Side-chain replacements in a nanobody against a C2H2-type domain-containing protein

The target was a C2H2-type domain-containing protein, modelled with this sequence: MLTIDCKDVLSIKNELLVYVADKVAAIPTLKQHQFTLSTFDDDDIIDADLVISAIKEYLDSIDEGKNFAVISNDRKINITSISGRVIERESVEQSEMFTCTHCGFVTRYQVELNVHMRIHYL

The starting nanobody, numbered sequentially along its chain, was: EVQLVESGGGLVQPGGSLRLSCTASGMISFIFAMGWYRQAPGNQRELAATIFFSGRTKYADSVKGRFTISRDKNTVYLQMNSLKPEDTAVYYCHLVSLSGDDGFEDYWGQGTQVTVSS

Co-folded model of the target and the binder:
């Protein structure tokens, strides 16, 4: 079990959750400003270095990599703003469909499209 | 309410093949993952295969190379080849979906029996 604290990146918490959980093939559980990664197989241990790498990769893909530090301590990873940077996201409108311009993938959820678009380039 | 409908189980000889399917219906939001877990008598439920929204897959070591998972929209398929008696189990469809701001919810099918016996 590994916990990621998104207190300083709340606006992208769900994007990070989806990207990172997919990258490490883990099941996420969301609680306020944190998410926890776990597996169904108790013998599997999630590699914290792989998770840190995935977080940094995602932040770099949105040009925020140098604005945040990703630091682990005892199965908890903190994402801390170095510069006071706040990442903003637009509100999701319920009646809209979002379409990937690269492959035509369609979703009702902005967070799904955002992560989908980044996976194309990473 | 989300419903998972499984089909494709049955009795097959060792070395044979089966294809399981599971369709998710109801008020389904973003589907993060769909997959198959199995439970043999006297054992705990274990992962057989999962496919993520990105197309990434995860297989148990015991089924790698023999099982193939795929997904088309709300339907997941498990192609099981070169079946062995140790593959005998109840196979459960599993869905992981984003549910509002409360995080991810998971759903389970009723299960379909796969029996590999001569």
């Amino acid at each position: 079990m590994l916990t990621i604290d998104c207190k300083d990146v709340l606006s992208i918490k769900n994007e990070l959750l989806v990207y990172v959980a997919d990258k490490v093939a883990a099941i996420p559980t969301l609680k306020q400003h944190q998410f926890t990664l776990s597996t169904f197989d108790d013998d599997d241990i999630i590699d914290a270095d792989l998770v840190i790498s995935a977080i940094k990769e995602y932040l770099d893909s949105i040009d925020e990599g140098k604005n945040f530090a990703v630091i682990s301590n005892d199965r908890k990873i903190n994402i801390t703003s170095i510069s006071g940077r706040v990442i903003e996201r637009e509100s999701v409108e319920q009646s809209e469909m979002f379409t990937c311009t690269h492959c035509g993938f369609v979703t009702r959820y902005q967070v799904e499209l955002n992560v989908h678009m980044r996976i194309h380039y990473l | 309410e989300v419903q998972l409908v499984e089909s494709g189980g049955g009795l097959v000889q060792p070395g044979g093949s089966l294809r399981l399917s599971c369709t998710a219906s109801g008020m389904i939001s973003f589907i993060f993952a769909m997959g198959w877990y199995r439970q043999a008598p006297g054992n705990q439920r274990e992962l057989a295969a999962t496919i993520f929204f990105s197309g990434r897959t995860k297989y148990a070591d015991s089924v790698k190379g023999r099982f193939t998972i795929s997904r088309d929209k709300n339907t997941v398929y498990l192609q099981m080849n070169s079946l062995k008696p140790e593959d005998t189990a109840v196979y459960y469809c599993h869905l992981v979906s984003l549910s509002g701001d409360d995080g991810f919810e998971d759903y389970w099918g009723q299960g379909t029996q796969v029996t590999v016996s001569s």

All structures and outcomes described here were predicted by computation, and none was measured experimentally.

1. The first candidate combined four binder replacements: phenylalanine 32 to tyrosine, arginine 56 to lysine, aspartate 102 to proline and phenylalanine 104 to tyrosine. It was predicted to weaken binding greatly relative to the starting design, which remained the reference. Both phenylalanines had rested on the target's Val18 and Pro28, and Arg56 had formed a salt bridge with its Asp22. The candidate could not be placed reliably, leaving the cause unresolved.

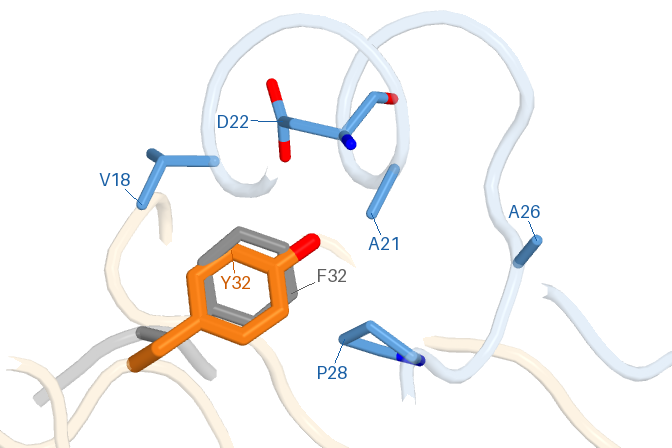
Binder phenylalanine 32 to tyrosine, with the old side chain gray, the new one orange, and target residues including Val18, Asp22 and Pro28 blue. Dashes in these pictures mark polar contacts in a single prediction; some don't hold up in repeat predictions, and the text doesn't count them.

2. Changing phenylalanine 52 to tryptophan and phenylalanine 53 to proline in CDR2 was predicted to weaken binding. The original rings had covered the target's Val18, Asp22, Ala25, Val115 and Ile119. No dependable complex emerged; tryptophan may have crowded the site, or proline distorted the loop.

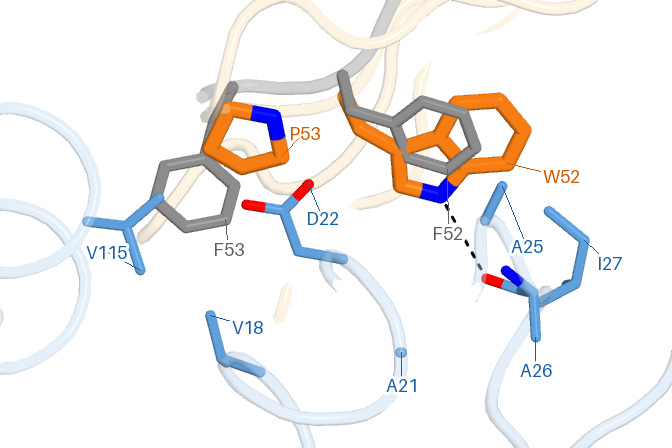
Phenylalanine 52 to tryptophan and phenylalanine 53 to proline, near target Asp22, Ala25 and Val115.

3. Weaker binding was also predicted for serine 29 to glutamate with phenylalanine 53 to leucine. The binder's Ser29 had touched target Tyr109, while its Phe53 had bridged two target helices. Leucine might span that gap less well, but the new arrangement was uncertain.

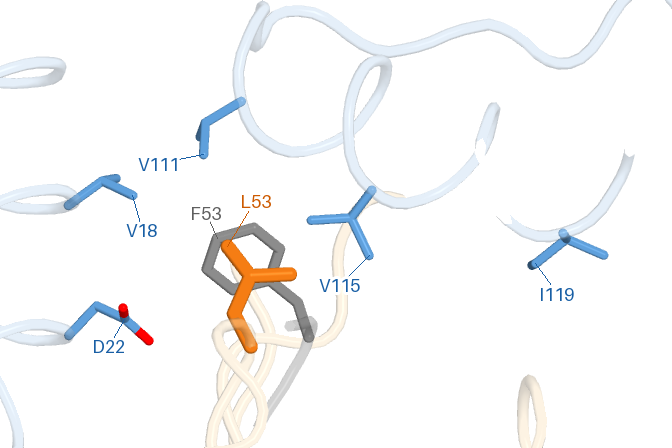
Phenylalanine 53 to leucine, near target Val18, Val115 and Ile119.

4. Phenylalanine 52 to leucine, made alone, was predicted to strengthen binding greatly, and this candidate became the reference. Leucine still met the target's Asp22 and Ala25 and also reached its Phe40, which gained packing from binder Ala33 and a backbone hydrogen bond from binder Tyr37. The binder's Phe53 shifted from target Val18 and Asp22 to Glu112, and binder Arg56 lost its salt bridge. The smaller side chain probably let the nanobody settle closer to the Phe40 loop.

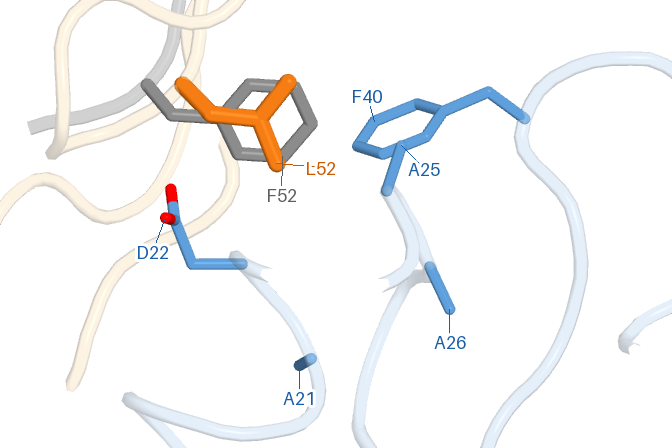
Phenylalanine 52 to leucine, beside target Asp22, Ala25 and Phe40.

5. The replacement of histidine 94 to tyrosine, at the base of CDR3, was predicted to weaken binding. Histidine had only grazed target Ile27, whereas tyrosine lay against target Phe40, and the salt bridge from binder Arg56 returned. These apparent gains did not explain the outcome.

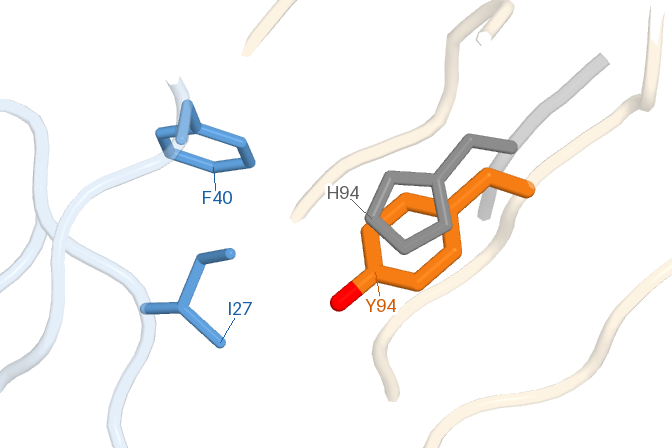
Histidine 94 to tyrosine, with target Ile27 and Phe40.

6. Together, serine 29 to threonine and phenylalanine 104 to leucine were predicted to weaken binding sharply. Serine had adjoined target Tyr109, and the phenylalanine had occupied a hydrophobic patch formed by target Leu17, Val18 and Pro28. Leucine may have underfilled that patch, although no reliable structure was obtained and neither replacement was tested separately.

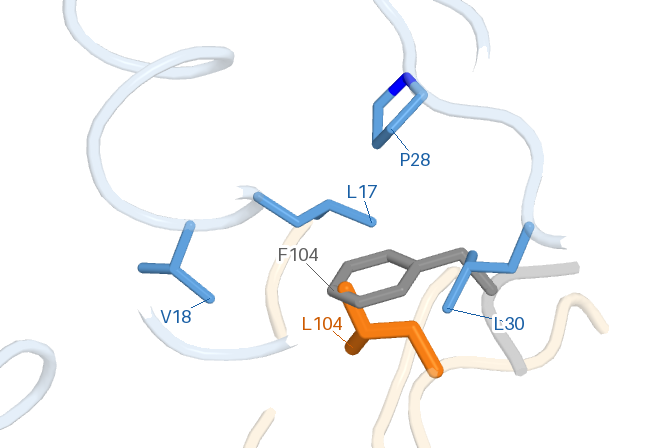
Phenylalanine 104 to leucine, among target Leu17, Val18, Pro28 and Leu30.

7. The next candidate paired leucine 52 to histidine with serine 54 to tyrosine, and its predicted binding was much weaker. The binder's Leu52 had contacted target Asp22, Ala25 and Phe40, and its Ser54 had hydrogen-bonded to Asp22 through both backbone and side chain. The new contacts were undetermined, but a polar histidine or a bulky tyrosine plausibly disturbed this fit.

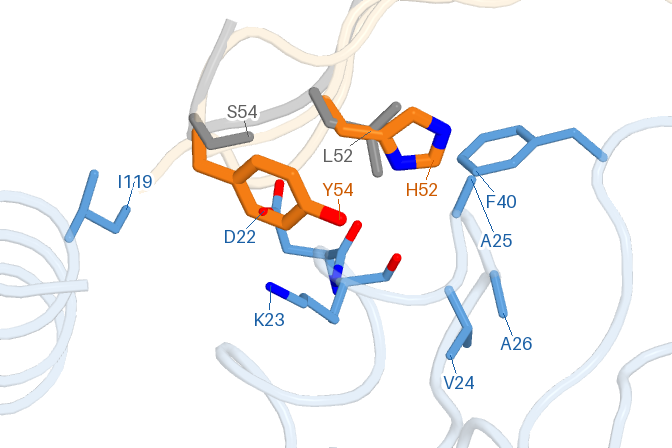
Serine 54 to tyrosine and leucine 52 to histidine, overlaid on the reference pose near target Asp22, Ala25 and Phe40.

8. Phenylalanine 32 to isoleucine with phenylalanine 53 to leucine was predicted to weaken binding severely. In the reference, the first ring lay on target Val18, Ala21, Asp22 and Pro28, and the second on target Glu112, His116 and Ile119. The candidate found no convincing placement, perhaps because branched side chains could not reproduce the broad aromatic surfaces.

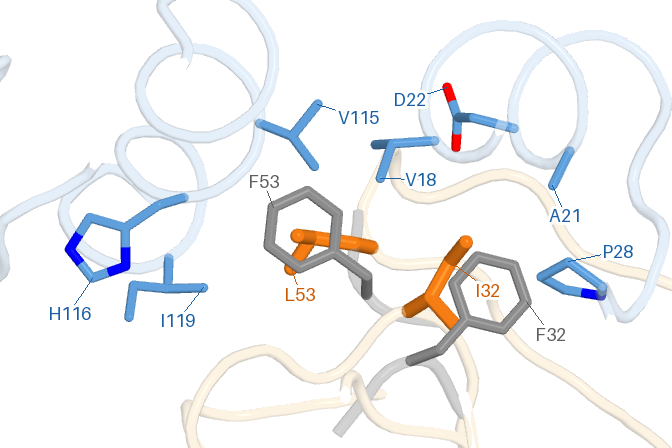
Phenylalanine 53 to leucine and phenylalanine 32 to isoleucine, with target Val18, Pro28, His116 and Ile119.

9. On its own, phenylalanine 32 to tyrosine left predicted binding essentially unchanged and was not adopted. The ring kept its packing, hydrogen bonds formed to the backbone of target Ala21, Asp22 and Ala26, and binder Arg56 regained its salt bridge. The new bonds may merely have repaid the cost of stripping water from the hydroxyl. This replacement alone was therefore unlikely to explain the first candidate, although the reference had since changed.

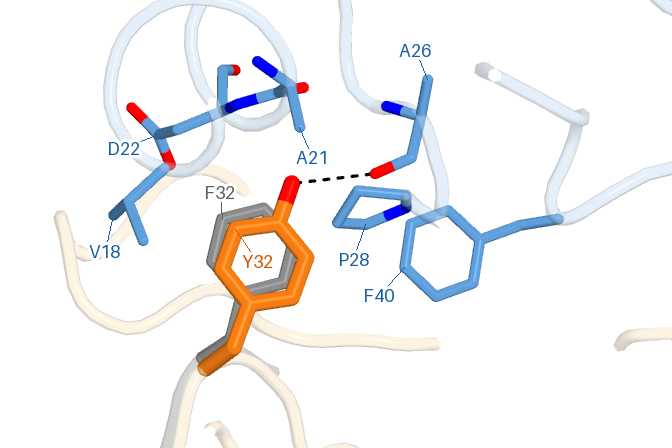
Phenylalanine 32 to tyrosine, beside target Ala21, Asp22 and Ala26.

10. A large weakening of binding was predicted for phenylalanine 53 to leucine with arginine 56 to leucine. The binder's Leu53 kept contact with target Glu112 but exchanged His116 and Ile119 for Val115 and a backbone hydrogen bond to Asp22. Binder Leu56 touched target Ala25 but lacked arginine's hydrogen bond to the Asp22 backbone. Losing either the ring or that bond could have been responsible.

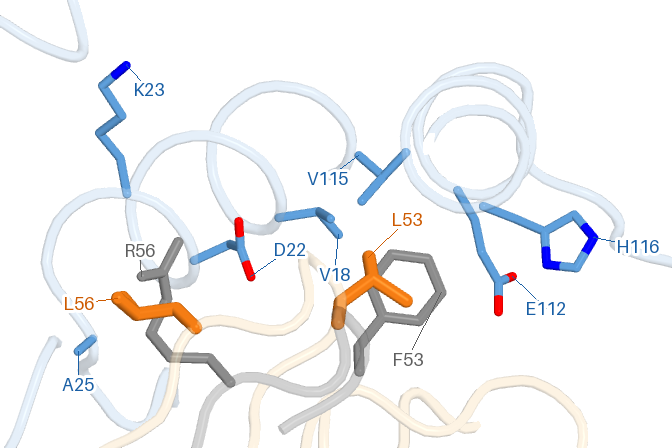
Phenylalanine 53 to leucine and arginine 56 to leucine, near target Asp22, Ala25, Glu112 and Val115.

11. Serine 54 to proline was predicted to weaken binding greatly. Proline has neither a hydroxyl nor a backbone amide hydrogen, so it presumably could not maintain serine's hydrogen bonds to target Asp22. It may also have bent the loop; no trustworthy complex was available to distinguish these effects.

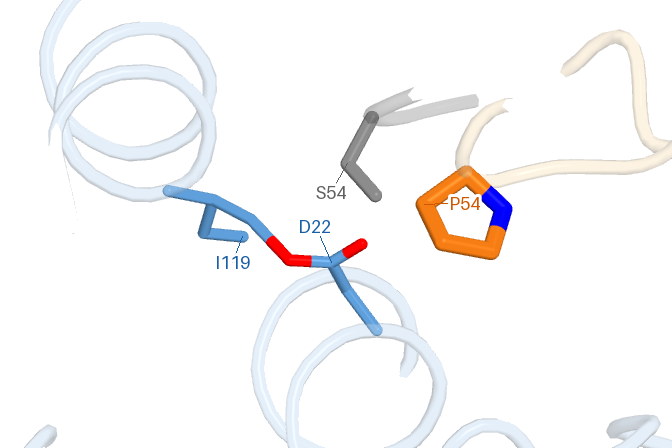
Serine 54 to proline, with target Asp22 and Ile119.

12. Combining serine 29 to phenylalanine with arginine 56 to tyrosine gave much weaker predicted binding. Serine had sat against target Tyr109, and arginine had bonded to the backbone of target Asp22 despite the like charge of neighbouring Lys23. Either ring may have fitted poorly, but the binding geometry remained unresolved.

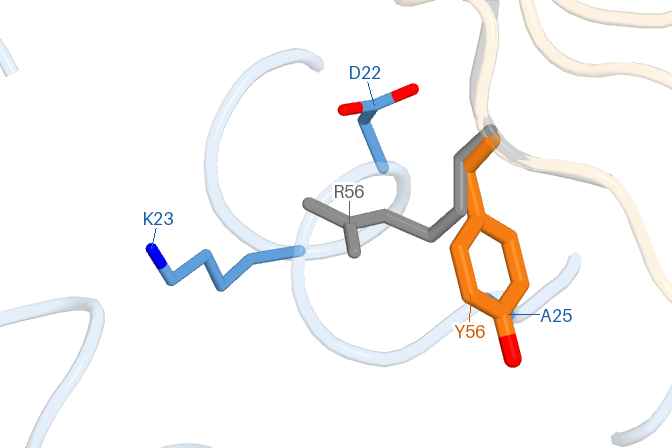
Arginine 56 to tyrosine, overlaid on the reference pose near target Asp22, Lys23 and Ala25.

13. Glycine 103 to proline made no appreciable difference to predicted binding, so the reference was retained. Glycine had only brushed target Leu30, and proline made no lasting contact. Contacts elsewhere were both gained and lost, with binder Phe53 moving from target His116 and Ile119 to Val18 and Asp22, and these shifts apparently balanced.

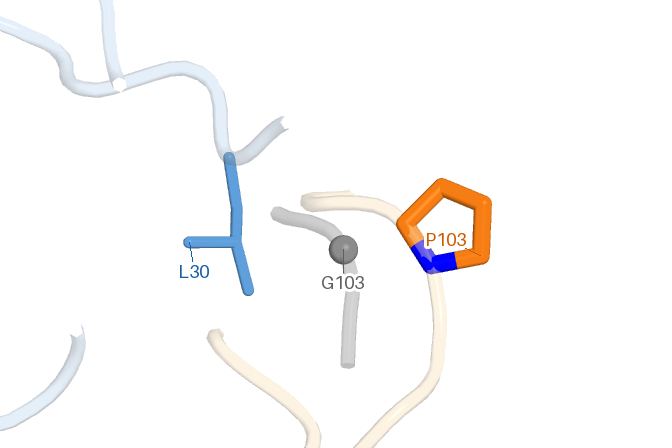
Glycine 103 to proline, beside target Leu30.

14. In CDR3, leucine 98 to tyrosine and aspartate 106 to histidine were predicted to strengthen binding, and both were carried forward. Neither original residue had engaged the target consistently. Tyrosine now lay against target Tyr109 and Val111 and hydrogen-bonded to Asn14, while binder Phe30 also reached Tyr109. Histidine scarcely met target Ile27, suggesting a larger role for tyrosine without establishing it.

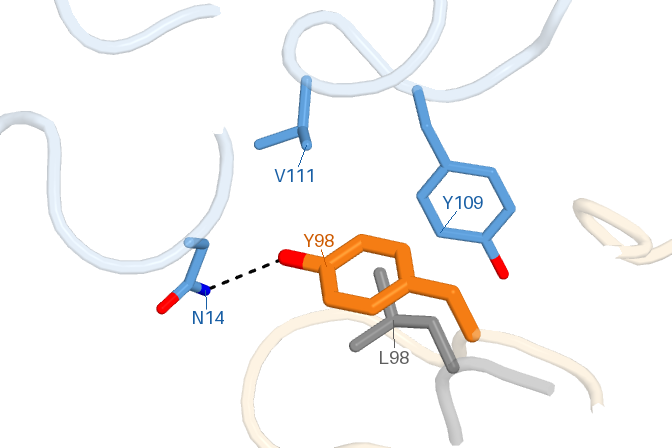
Leucine 98 to tyrosine, with target Asn14, Tyr109 and Val111.

15. A candidate carrying valine 96 to isoleucine, serine 97 to leucine, aspartate 102 to glutamate and glutamate 105 to proline was predicted to strengthen binding and became the reference. None of the old residues had held a steady contact, and only isoleucine acquired any, with target Ile27 and Phe40. This hydrophobic packing may have helped, as may proline's stiffening of the loop, but their contributions were not separated.

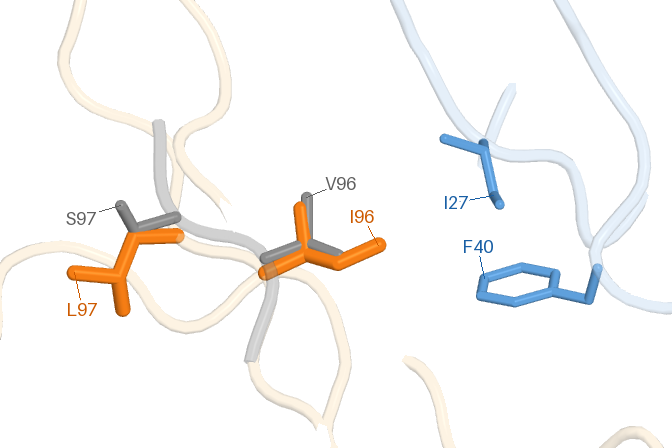
Valine 96 to isoleucine and serine 97 to leucine, with target Ile27 and Phe40.

16. Reverting tyrosine 98 to leucine and glutamate 102 to aspartate was predicted to weaken binding. Leucine retained contact with target Val18 but lost Asn14, Tyr109 and Val111, and binder Phe30 also parted from Tyr109. Neither acidic side chain engaged the target steadily, so loss of the ring seemed the likelier cause.

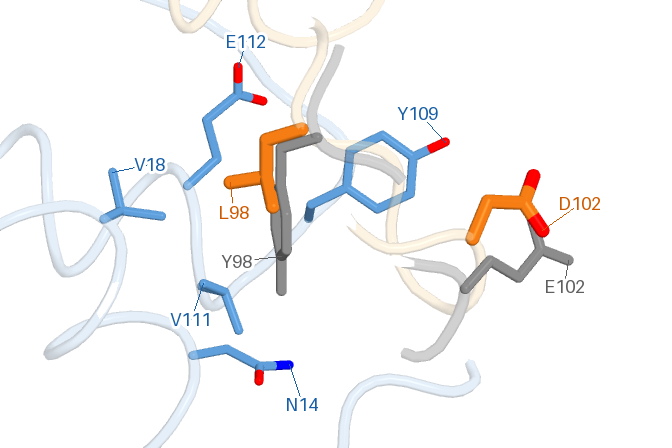
Tyrosine 98 to leucine and glutamate 102 to aspartate, with target Asn14, Val18, Tyr109 and Val111.

17. With tyrosine 98 to phenylalanine, predicted binding stayed about the same, and the reference was kept. The ring rested on target Asn14, Val18 and Val111 without the hydrogen bond or the Tyr109 contact, and some packing shifted elsewhere. Aromatic bulk thus appeared to matter more than the hydroxyl.

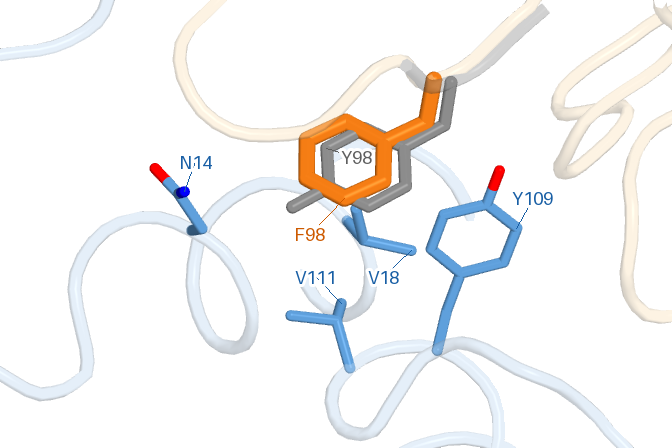
Tyrosine 98 to phenylalanine, among target Asn14, Val18, Tyr109 and Val111.

The best design overall was candidate 15, predicted to bind far more strongly than the starting nanobody. It had acquired Leu52, Ile96, Leu97, Tyr98, Glu102, Pro105 and His106, giving this sequence: EVQLVESGGGLVQPGGSLRLSCTASGMISFIFAMGWYRQAPGNQRELAATILFSGRTKYADSVKGRFTISRDKNTVYLQMNSLKPEDTAVYYCHLILYSGDEGFPHYWGQGTQVTVSS

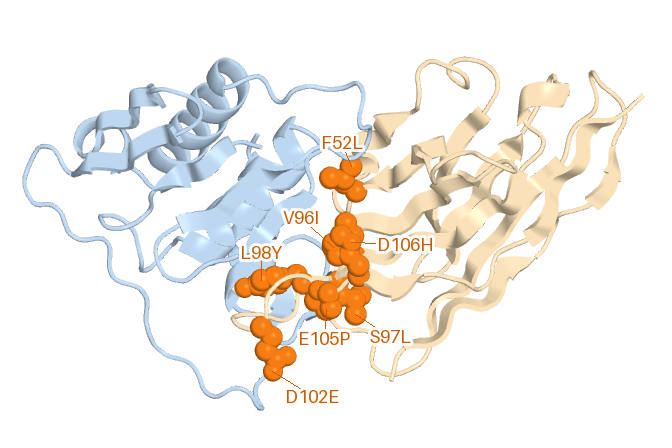
The final complex, with the target pale blue, the binder pale orange and the side chains that differ from the start as orange spheres.

Taken together, the predictions favored aromatic cover for the hydrophobic surface around target Val18, supplied by binder Phe30, Phe32, Phe53, Tyr98 and Phe104. Phenylalanine and tyrosine served about equally at positions 32 and 98. Binder position 52 instead favored leucine over phenylalanine, and in the final complex the binder's Tyr37, Leu47, Thr50 and Ile96 surrounded target Phe40. The favored polar arrangement kept binder Ser54 and Arg56 hydrogen-bonded to target Asp22, and binder Lys58 paired with target Asp44.

The predictions argued against proline at binder position 54 and tyrosine at 94. They also disfavored every candidate that removed the ring at 32, 53 or 104, or replaced Ser29 or Arg56, although those replacements were only tested in combinations. Added contacts did not always strengthen predicted binding; the gains came from a smaller hydrophobic side chain in CDR2 and from changes at previously unengaged positions in CDR3.